Biochemist: Which surface does this nanobody cover on its target, a bacterial SCP-2 family sterol carrier protein?

The target: MEAPPLAQIFAEMEKAFQPDAAAGIDAVFQYNISGDSGGDWNITVKDQTCEIKEGQAESPTTTLKVSFEDFVAMLTGEISGMQAWTSGKLKIEGDLMKSQLLERIFVPPDK

The starting nanobody, numbered sequentially along its chain: DVQLVESGGGLVQPGGSLRLSCAASESISSRDNLAWYRQGPGEQRELVAVIRAFNIISYADSVKGRFTISRDNAKNMVYLLMSNLRPEDTAVYYCNRYKGGPWGQGTQVTVSS

This is the structural model for those sequences.
């Protein structure tokens, strides 16, 4: 089974942004996603808003390096971000503490 | 555990369409990964379509472009819209959590010329 392209996945992530959970967060999260379906995408979180763009950010706060398959598995809850990090599937550069916020600020809406 | 009850099956001619429904006994969350499976005569149960968190949707190659999975969390419903049906789509269709849960009775789909 093929997952959808990254552009579609990031569009869904943008819809799932939780402004209330982003209070006090000012960060640029860089994803470097490997594999044939991979790509580089960045998320700027500031003033309780988010902006998602394709490409490499100039000065990211945190860089997350992960395969496409593991990115999807983390996003869908099939593995946790902690499990991916401790097993070496997810490599984090920069601010590790801010990387832990991603699961709280991007949550699919129930309604 | 959430119980899932399938309905909407029936007899249809090749090229026809059907919409299967799956009613959950409890609230389903946008974080739940939900799927349709099918089991044809003498075959093992196979994954047909999955809708995961963040609306990440995947299809088996045999149904891609013909079937559409969707969900309505407010109504606790999962759907499978089947178009351009073929005799090889004949099966009992099951709704379940992706990689989990007990199986329901399923709903029979028969595609016959």
């Amino acid at each position: 089974m093929e997952a959808p392209p990254l552009a579609q996945i990031f569009a869904e992530m943008e819809k799932a942004f939780q402004p209330d959970a982003a209070a006090g967060i000012d960060a640029v999260f860089q994803y470097n996603i490997s594999g044939d379906s991979g790509g580089d995408w960045n998320i700027t979180v500031k003033d309780q808003t988010c902006e998602i763009k394709e490409g490499q950010a100039e000065s990211p706060t945190t860089t997350l390096k992960v395969s496409f398959e593991d990115f999807v598995a983390m996003l869908t809850g099939e593995i946790s971000g902690m499990q991916a990090w401790t097993s070496g599937k997810l490599k984090i550069e920069g601010d590790l503490m801010k990387s832990q916020l991603l699961e709280r600020i991007f949550v699919p809406p129930d309604k | 555990d959430v119980q899932l009850v399938e309905s909407g099956g029936g007899l249809v001619q090749p090229g026809g369409s059907l919409r299967l429904s799956c009613a959950a006994s409890e609230s389903i969350s946008s974080r739940d990964n939900l799927a349709w499976y099918r089991q044809g005569p003498g075959e093992q149960r196979e994954l047909v379509a999955v809708i995961r968190a963040f609306n990440i949707i995947s299809y088996a190659d045999s149904v891609k472009g013909r079937f559409t999975i969707s969900r309505d969390n407010a109504k606790n419903m999962v759907y499978l819209l089947m178009s351009n049906l073929r005799p090889e789509d004949t099966a009992v269709y099951y709704c379940n959590r992706y990689k989990g849960g007990p199986w329901g009775q399923g709903t029979q789909v028969t595609v016959s010329s």

Structural biologist: It covers a largely nonpolar helical patch and both ends of the chain. CDR2 lies over the helices, and CDR1 meets the C-terminal tail. The structures are predicted, and every binding outcome is computed from them rather than measured.

Biochemist: Is predicted binding diminished by I56F in CDR2?

Structural biologist: Yes, greatly. I56 nestles against target P4, I9 and L75. The ring keeps these and adds E12 and T76, but binder F54 loses target F106, and binder N55 its hydrogen bond to E12. The extra bulk probably displaces its neighbours.

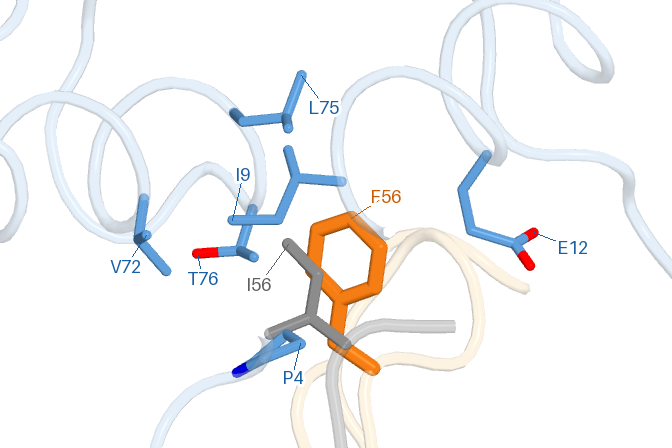
I56F near target P4, I9 and L75, with the old side chain gray, the new one orange and target residues blue. These views use one predicted model apiece and draw its polar contacts as dashes; the description keeps to bonds found in a majority of the models.

Biochemist: What is the expected effect of A53Y with F54Y, both in CDR2?

Structural biologist: They are expected to enhance binding, making this the best design so far. Y53 keeps alanine's contact with target T76 and also reaches P108. Y54 stays among target M13, A16, L75, F106 and P108, adding a hydrogen bond to the F106 backbone. This design alone cannot apportion the credit.

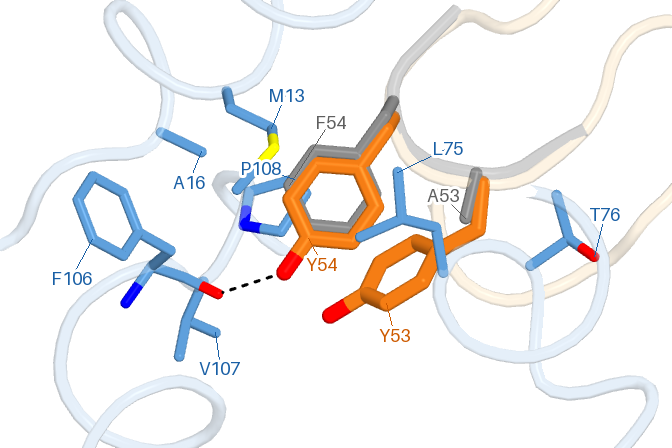
A53Y and F54Y amid target M13, L75, T76, F106 and P108.

Biochemist: Does adding R52I in CDR2 give better predicted affinity?

Structural biologist: No, far poorer. R52 rests on target T76 and forms a salt bridge with E78. Isoleucine cannot pair with that acid, and the model finds no reliable binding position.

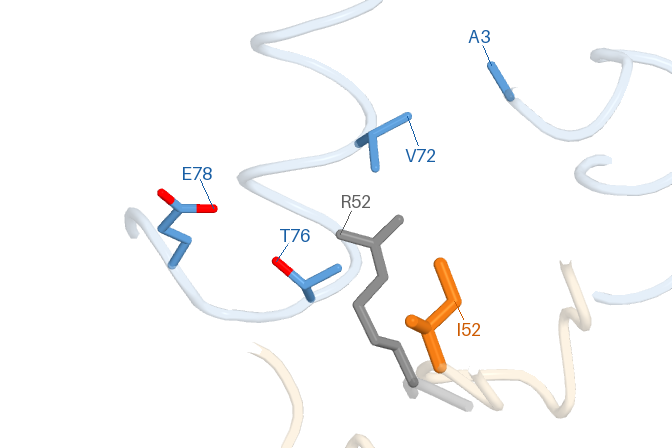
R52I beside target T76 and E78.

Biochemist: Is the nanobody predicted to bind worse after I57V in CDR2?

Structural biologist: Yes, much worse. I57 only grazes target P4, and valine brushes E2, P4 and Q8. Binder N55 loses its bond to target E12, but the contacts hardly explain so large a drop.

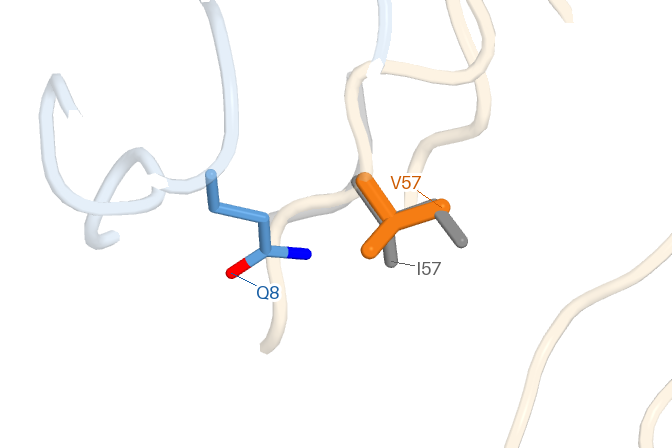
I57V near target Q8.

Biochemist: Does S30N in CDR1 with S58L in CDR2 retain, exceed or fall short of the best design so far?

Structural biologist: Its predicted binding falls far short. S30 hydrogen-bonds to the backbone of target P109 and D110, while S58 touches M1 and bonds to the E2 backbone. The variant has no dependable docked model, and either substitution could be responsible.

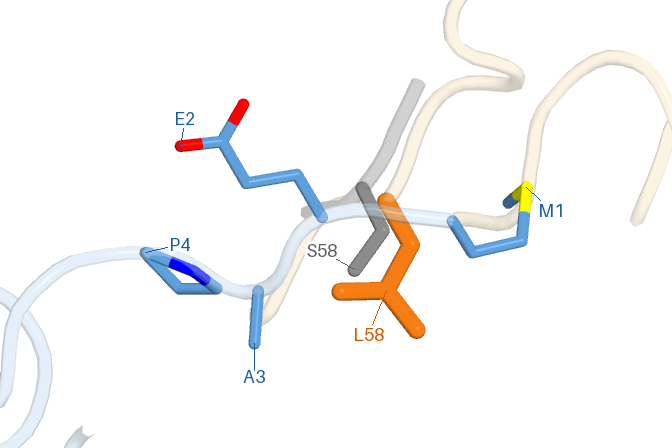
S58L beside target M1, E2, A3 and P4.

Biochemist: I only want improvements. Does the reversion Y54F qualify?

Structural biologist: It qualifies; predicted binding goes up, and this becomes the best design so far. The ring keeps its nonpolar partners and gives up the bond to target F106. Binder S27, I28 and framework N73 gain hydrogen bonds to target K111. A hydroxyl may cost more to bury here than its bond repays. Only A53Y now differs from the start, so it earns the earlier credit.

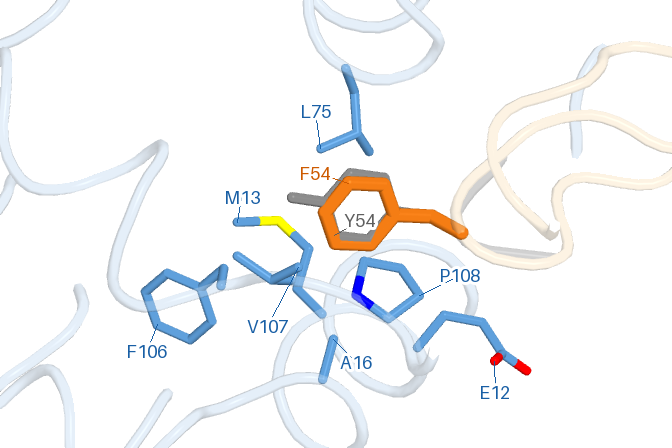
Y54F among target M13, A16, L75, F106 and P108.

Biochemist: From that design, is modelled binding diminished by R52M?

Structural biologist: Yes, plainly. Methionine still touches target T76 but loses the E78 salt bridge, and binder I56 loses target I9. A flexible chain seems to replace arginine's stem, though not its charge.

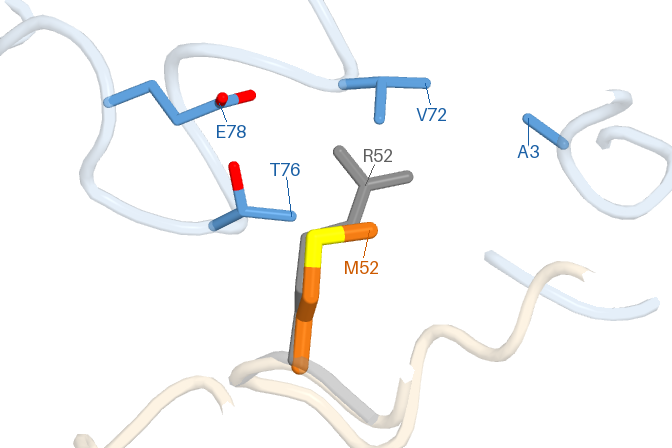
R52M beside target T76 and E78.

Biochemist: What should I expect from S30R?

Structural biologist: It is expected to diminish binding sharply. Arginine trades serine's bonds for one to the target's P108 backbone, plus packing and a salt bridge with D110. Meanwhile binder S27, I28 and S29 lose hydrogen bonds to the tail. The long side chain probably disturbs CDR1's close fit.

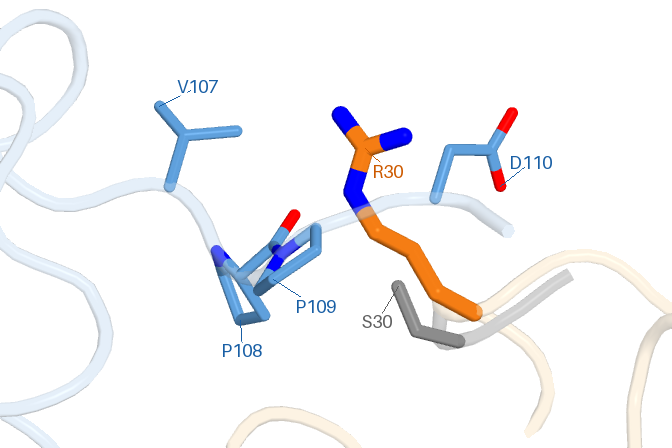
S30R against target P108, P109 and D110.

Biochemist: Does S27Y in CDR1 with I56Q improve predicted affinity?

Structural biologist: No, it is far poorer, and no trustworthy complex emerges. S27 normally bonds to target K111, and I56 here meets P4, I9 and T76. Polar glutamine may suit that greasy spot badly, but tyrosine could also be at fault.

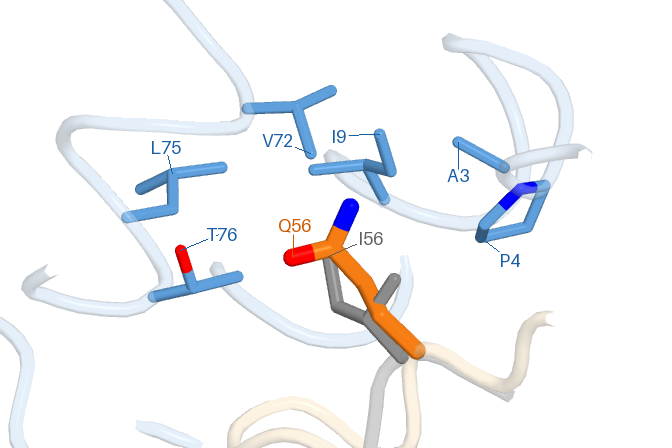
I56Q near target P4, I9 and T76.

Biochemist: Is it a worse binder in the model after R52F with Y59W in CDR2?

Structural biologist: Yes, far worse, with no convincing placement on the target. Phenylalanine cannot bridge to target E78, whereas Y59 only skims M1. I suspect the lost charge, though the pair leaves that open.

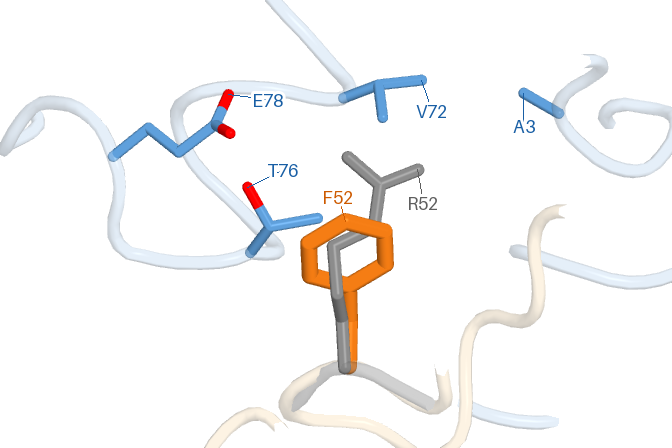
R52F beside target T76 and E78.

Biochemist: Does F54I match, exceed or fall short of the best design so far?

Structural biologist: It is predicted to fall far short. Isoleucine keeps target M13, A16, L75 and P108 but misses F106, and binder S27 and S29 lose their bonds to the tail. A short, branched side chain apparently cannot fill the ring's space.

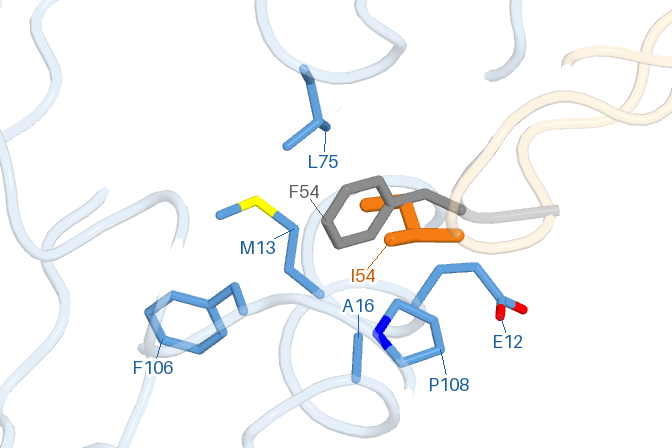
F54I among target M13, A16, L75 and F106.

Biochemist: Does R52Y with Y53T qualify as an improvement?

Structural biologist: It doesn't; computed binding goes down steeply. Y52 touches target T76 without the E78 bridge. T53 bonds to the target's L75 backbone but gives up T76 and P108, and CDR1's contacts rearrange. Either loss could matter.

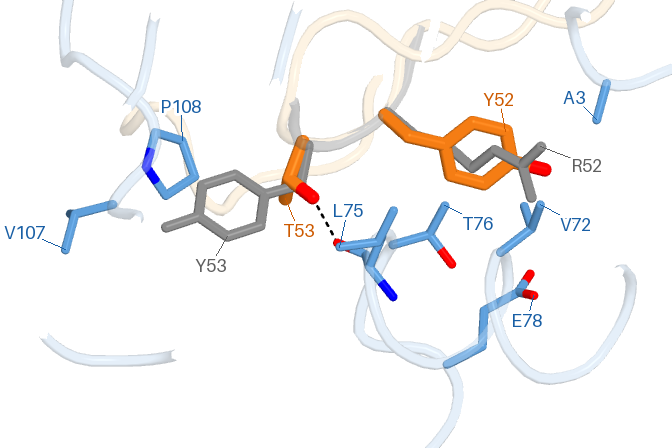
R52Y and Y53T near target L75, T76, E78 and P108.

Biochemist: Is predicted binding diminished in the F54L variant?

Structural biologist: Yes, severely. Leucine keeps target M13 and L75 and picks up E12, but loses A16, F106 and P108. Binder S30 also lets go of the tail. Being nonpolar seems insufficient here without the ring's broad, flat shape.

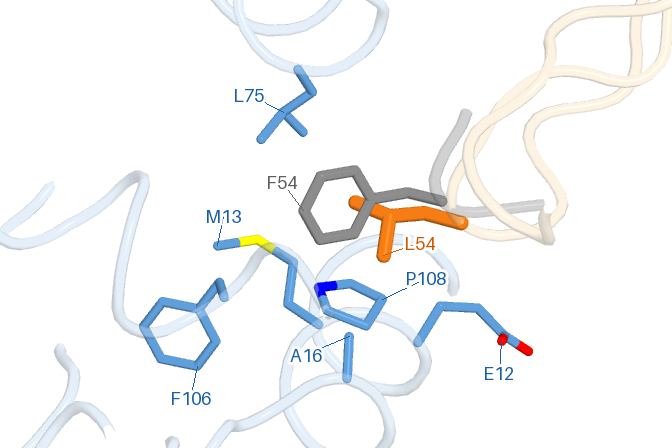
F54L among target E12, M13, L75 and F106.

Biochemist: What is the expected effect of R52Y with I57Y?

Structural biologist: Binding is expected to diminish greatly, and the model cannot settle on a complex. The charge facing target E78 is gone, and a ring replaces I57, which scarcely meets the target. Their effects cannot be separated.

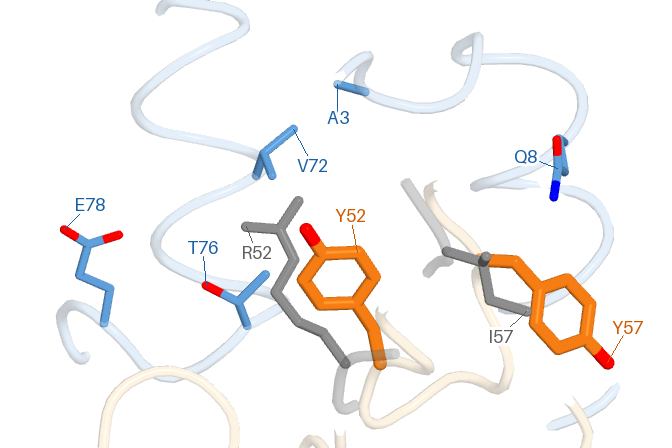
R52Y and I57Y with target Q8, T76 and E78.

Biochemist: Does R52Y with Y53S give better modelled affinity?

Structural biologist: No, much poorer. Like threonine, S53 bonds to the target's L75 backbone and leaves T76 and P108. Y52 again lacks the bridge, and binder S27 and I28 release target K111. The new bond apparently cannot offset these losses.

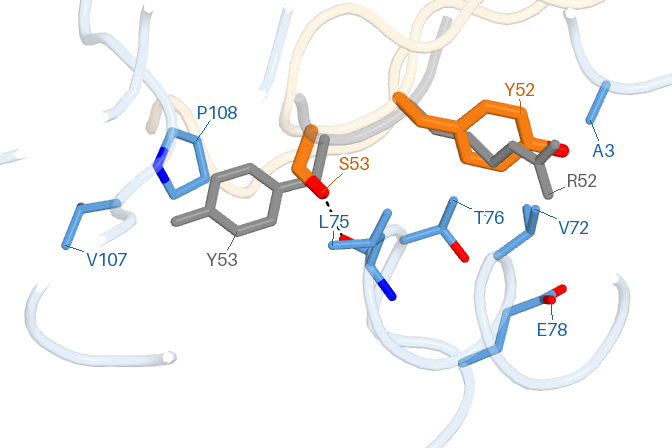
R52Y and Y53S near target L75, T76, E78 and P108.

Biochemist: Is predicted binding worse after S29R in CDR1 with I57F?

Structural biologist: Yes, clearly worse. R29 turns serine's hydrogen bond with target D110 into a salt bridge, but binder S27 and I28 lose K111. F57 stays peripheral, just brushing target E2, P4 and Q8. Either substitution may account for the decline.

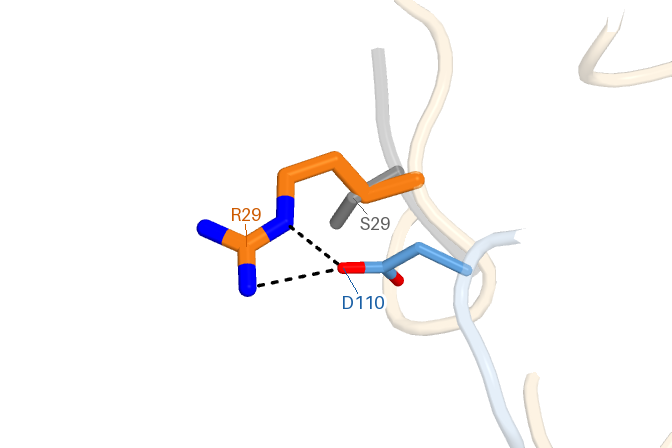
S29R beside target D110.

Biochemist: Does R52F alone retain, exceed or fall short of the best design so far?

Structural biologist: It falls far short in the prediction. The ring touches target T76 and adds M1, but the E78 bridge goes and CDR1 loses contacts with the tail. So R52F does harm even without Y59W, probably through both charge and shape.

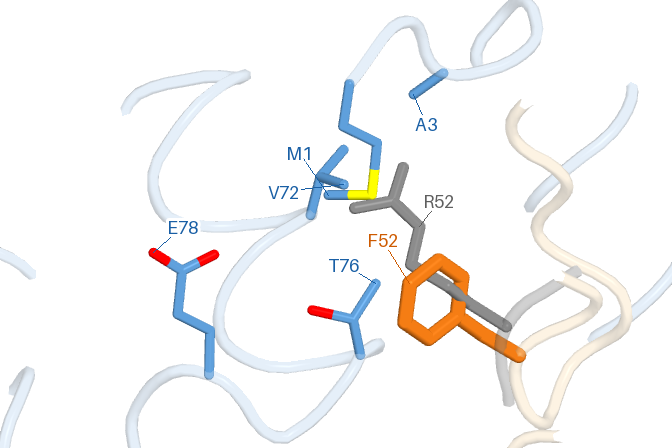
R52F near target M1, T76 and E78.

Biochemist: Which design is best overall?

Structural biologist: The one carrying only A53Y. It is predicted to bind far better than the start, with a confidently modelled interface.

Its sequence: DVQLVESGGGLVQPGGSLRLSCAASESISSRDNLAWYRQGPGEQRELVAVIRYFNIISYADSVKGRFTISRDNAKNMVYLLMSNLRPEDTAVYYCNRYKGGPWGQGTQVTVSS

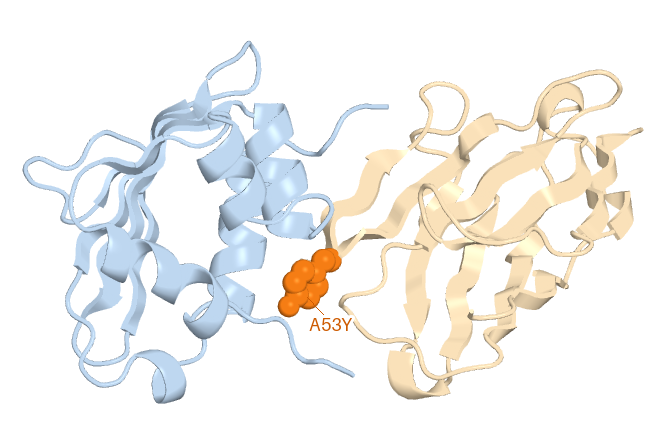
The whole final complex, with the target pale blue, the binder pale orange and the A53Y side chain as orange spheres.

Biochemist: What does this target want from a binder?

Structural biologist: The predictions favor a CDR2 with arginine at 52 to pair with target E78, tyrosine at 53 to span T76 and P108, and phenylalanine at 54 among M13, A16, L75, F106 and P108. They favor isoleucine at 56, against target P4 and I9, and also at 57, for unclear reasons. In CDR1 they favor serine at 30, within a serine-rich stretch that hydrogen-bonds to target P109, D110 and K111.

They argue against an uncharged residue at 52, a hydroxyl or an aliphatic side chain at 54, a phenyl ring at 56, and arginine at 30, where a new salt bridge comes at the expense of the surrounding hydrogen bonds.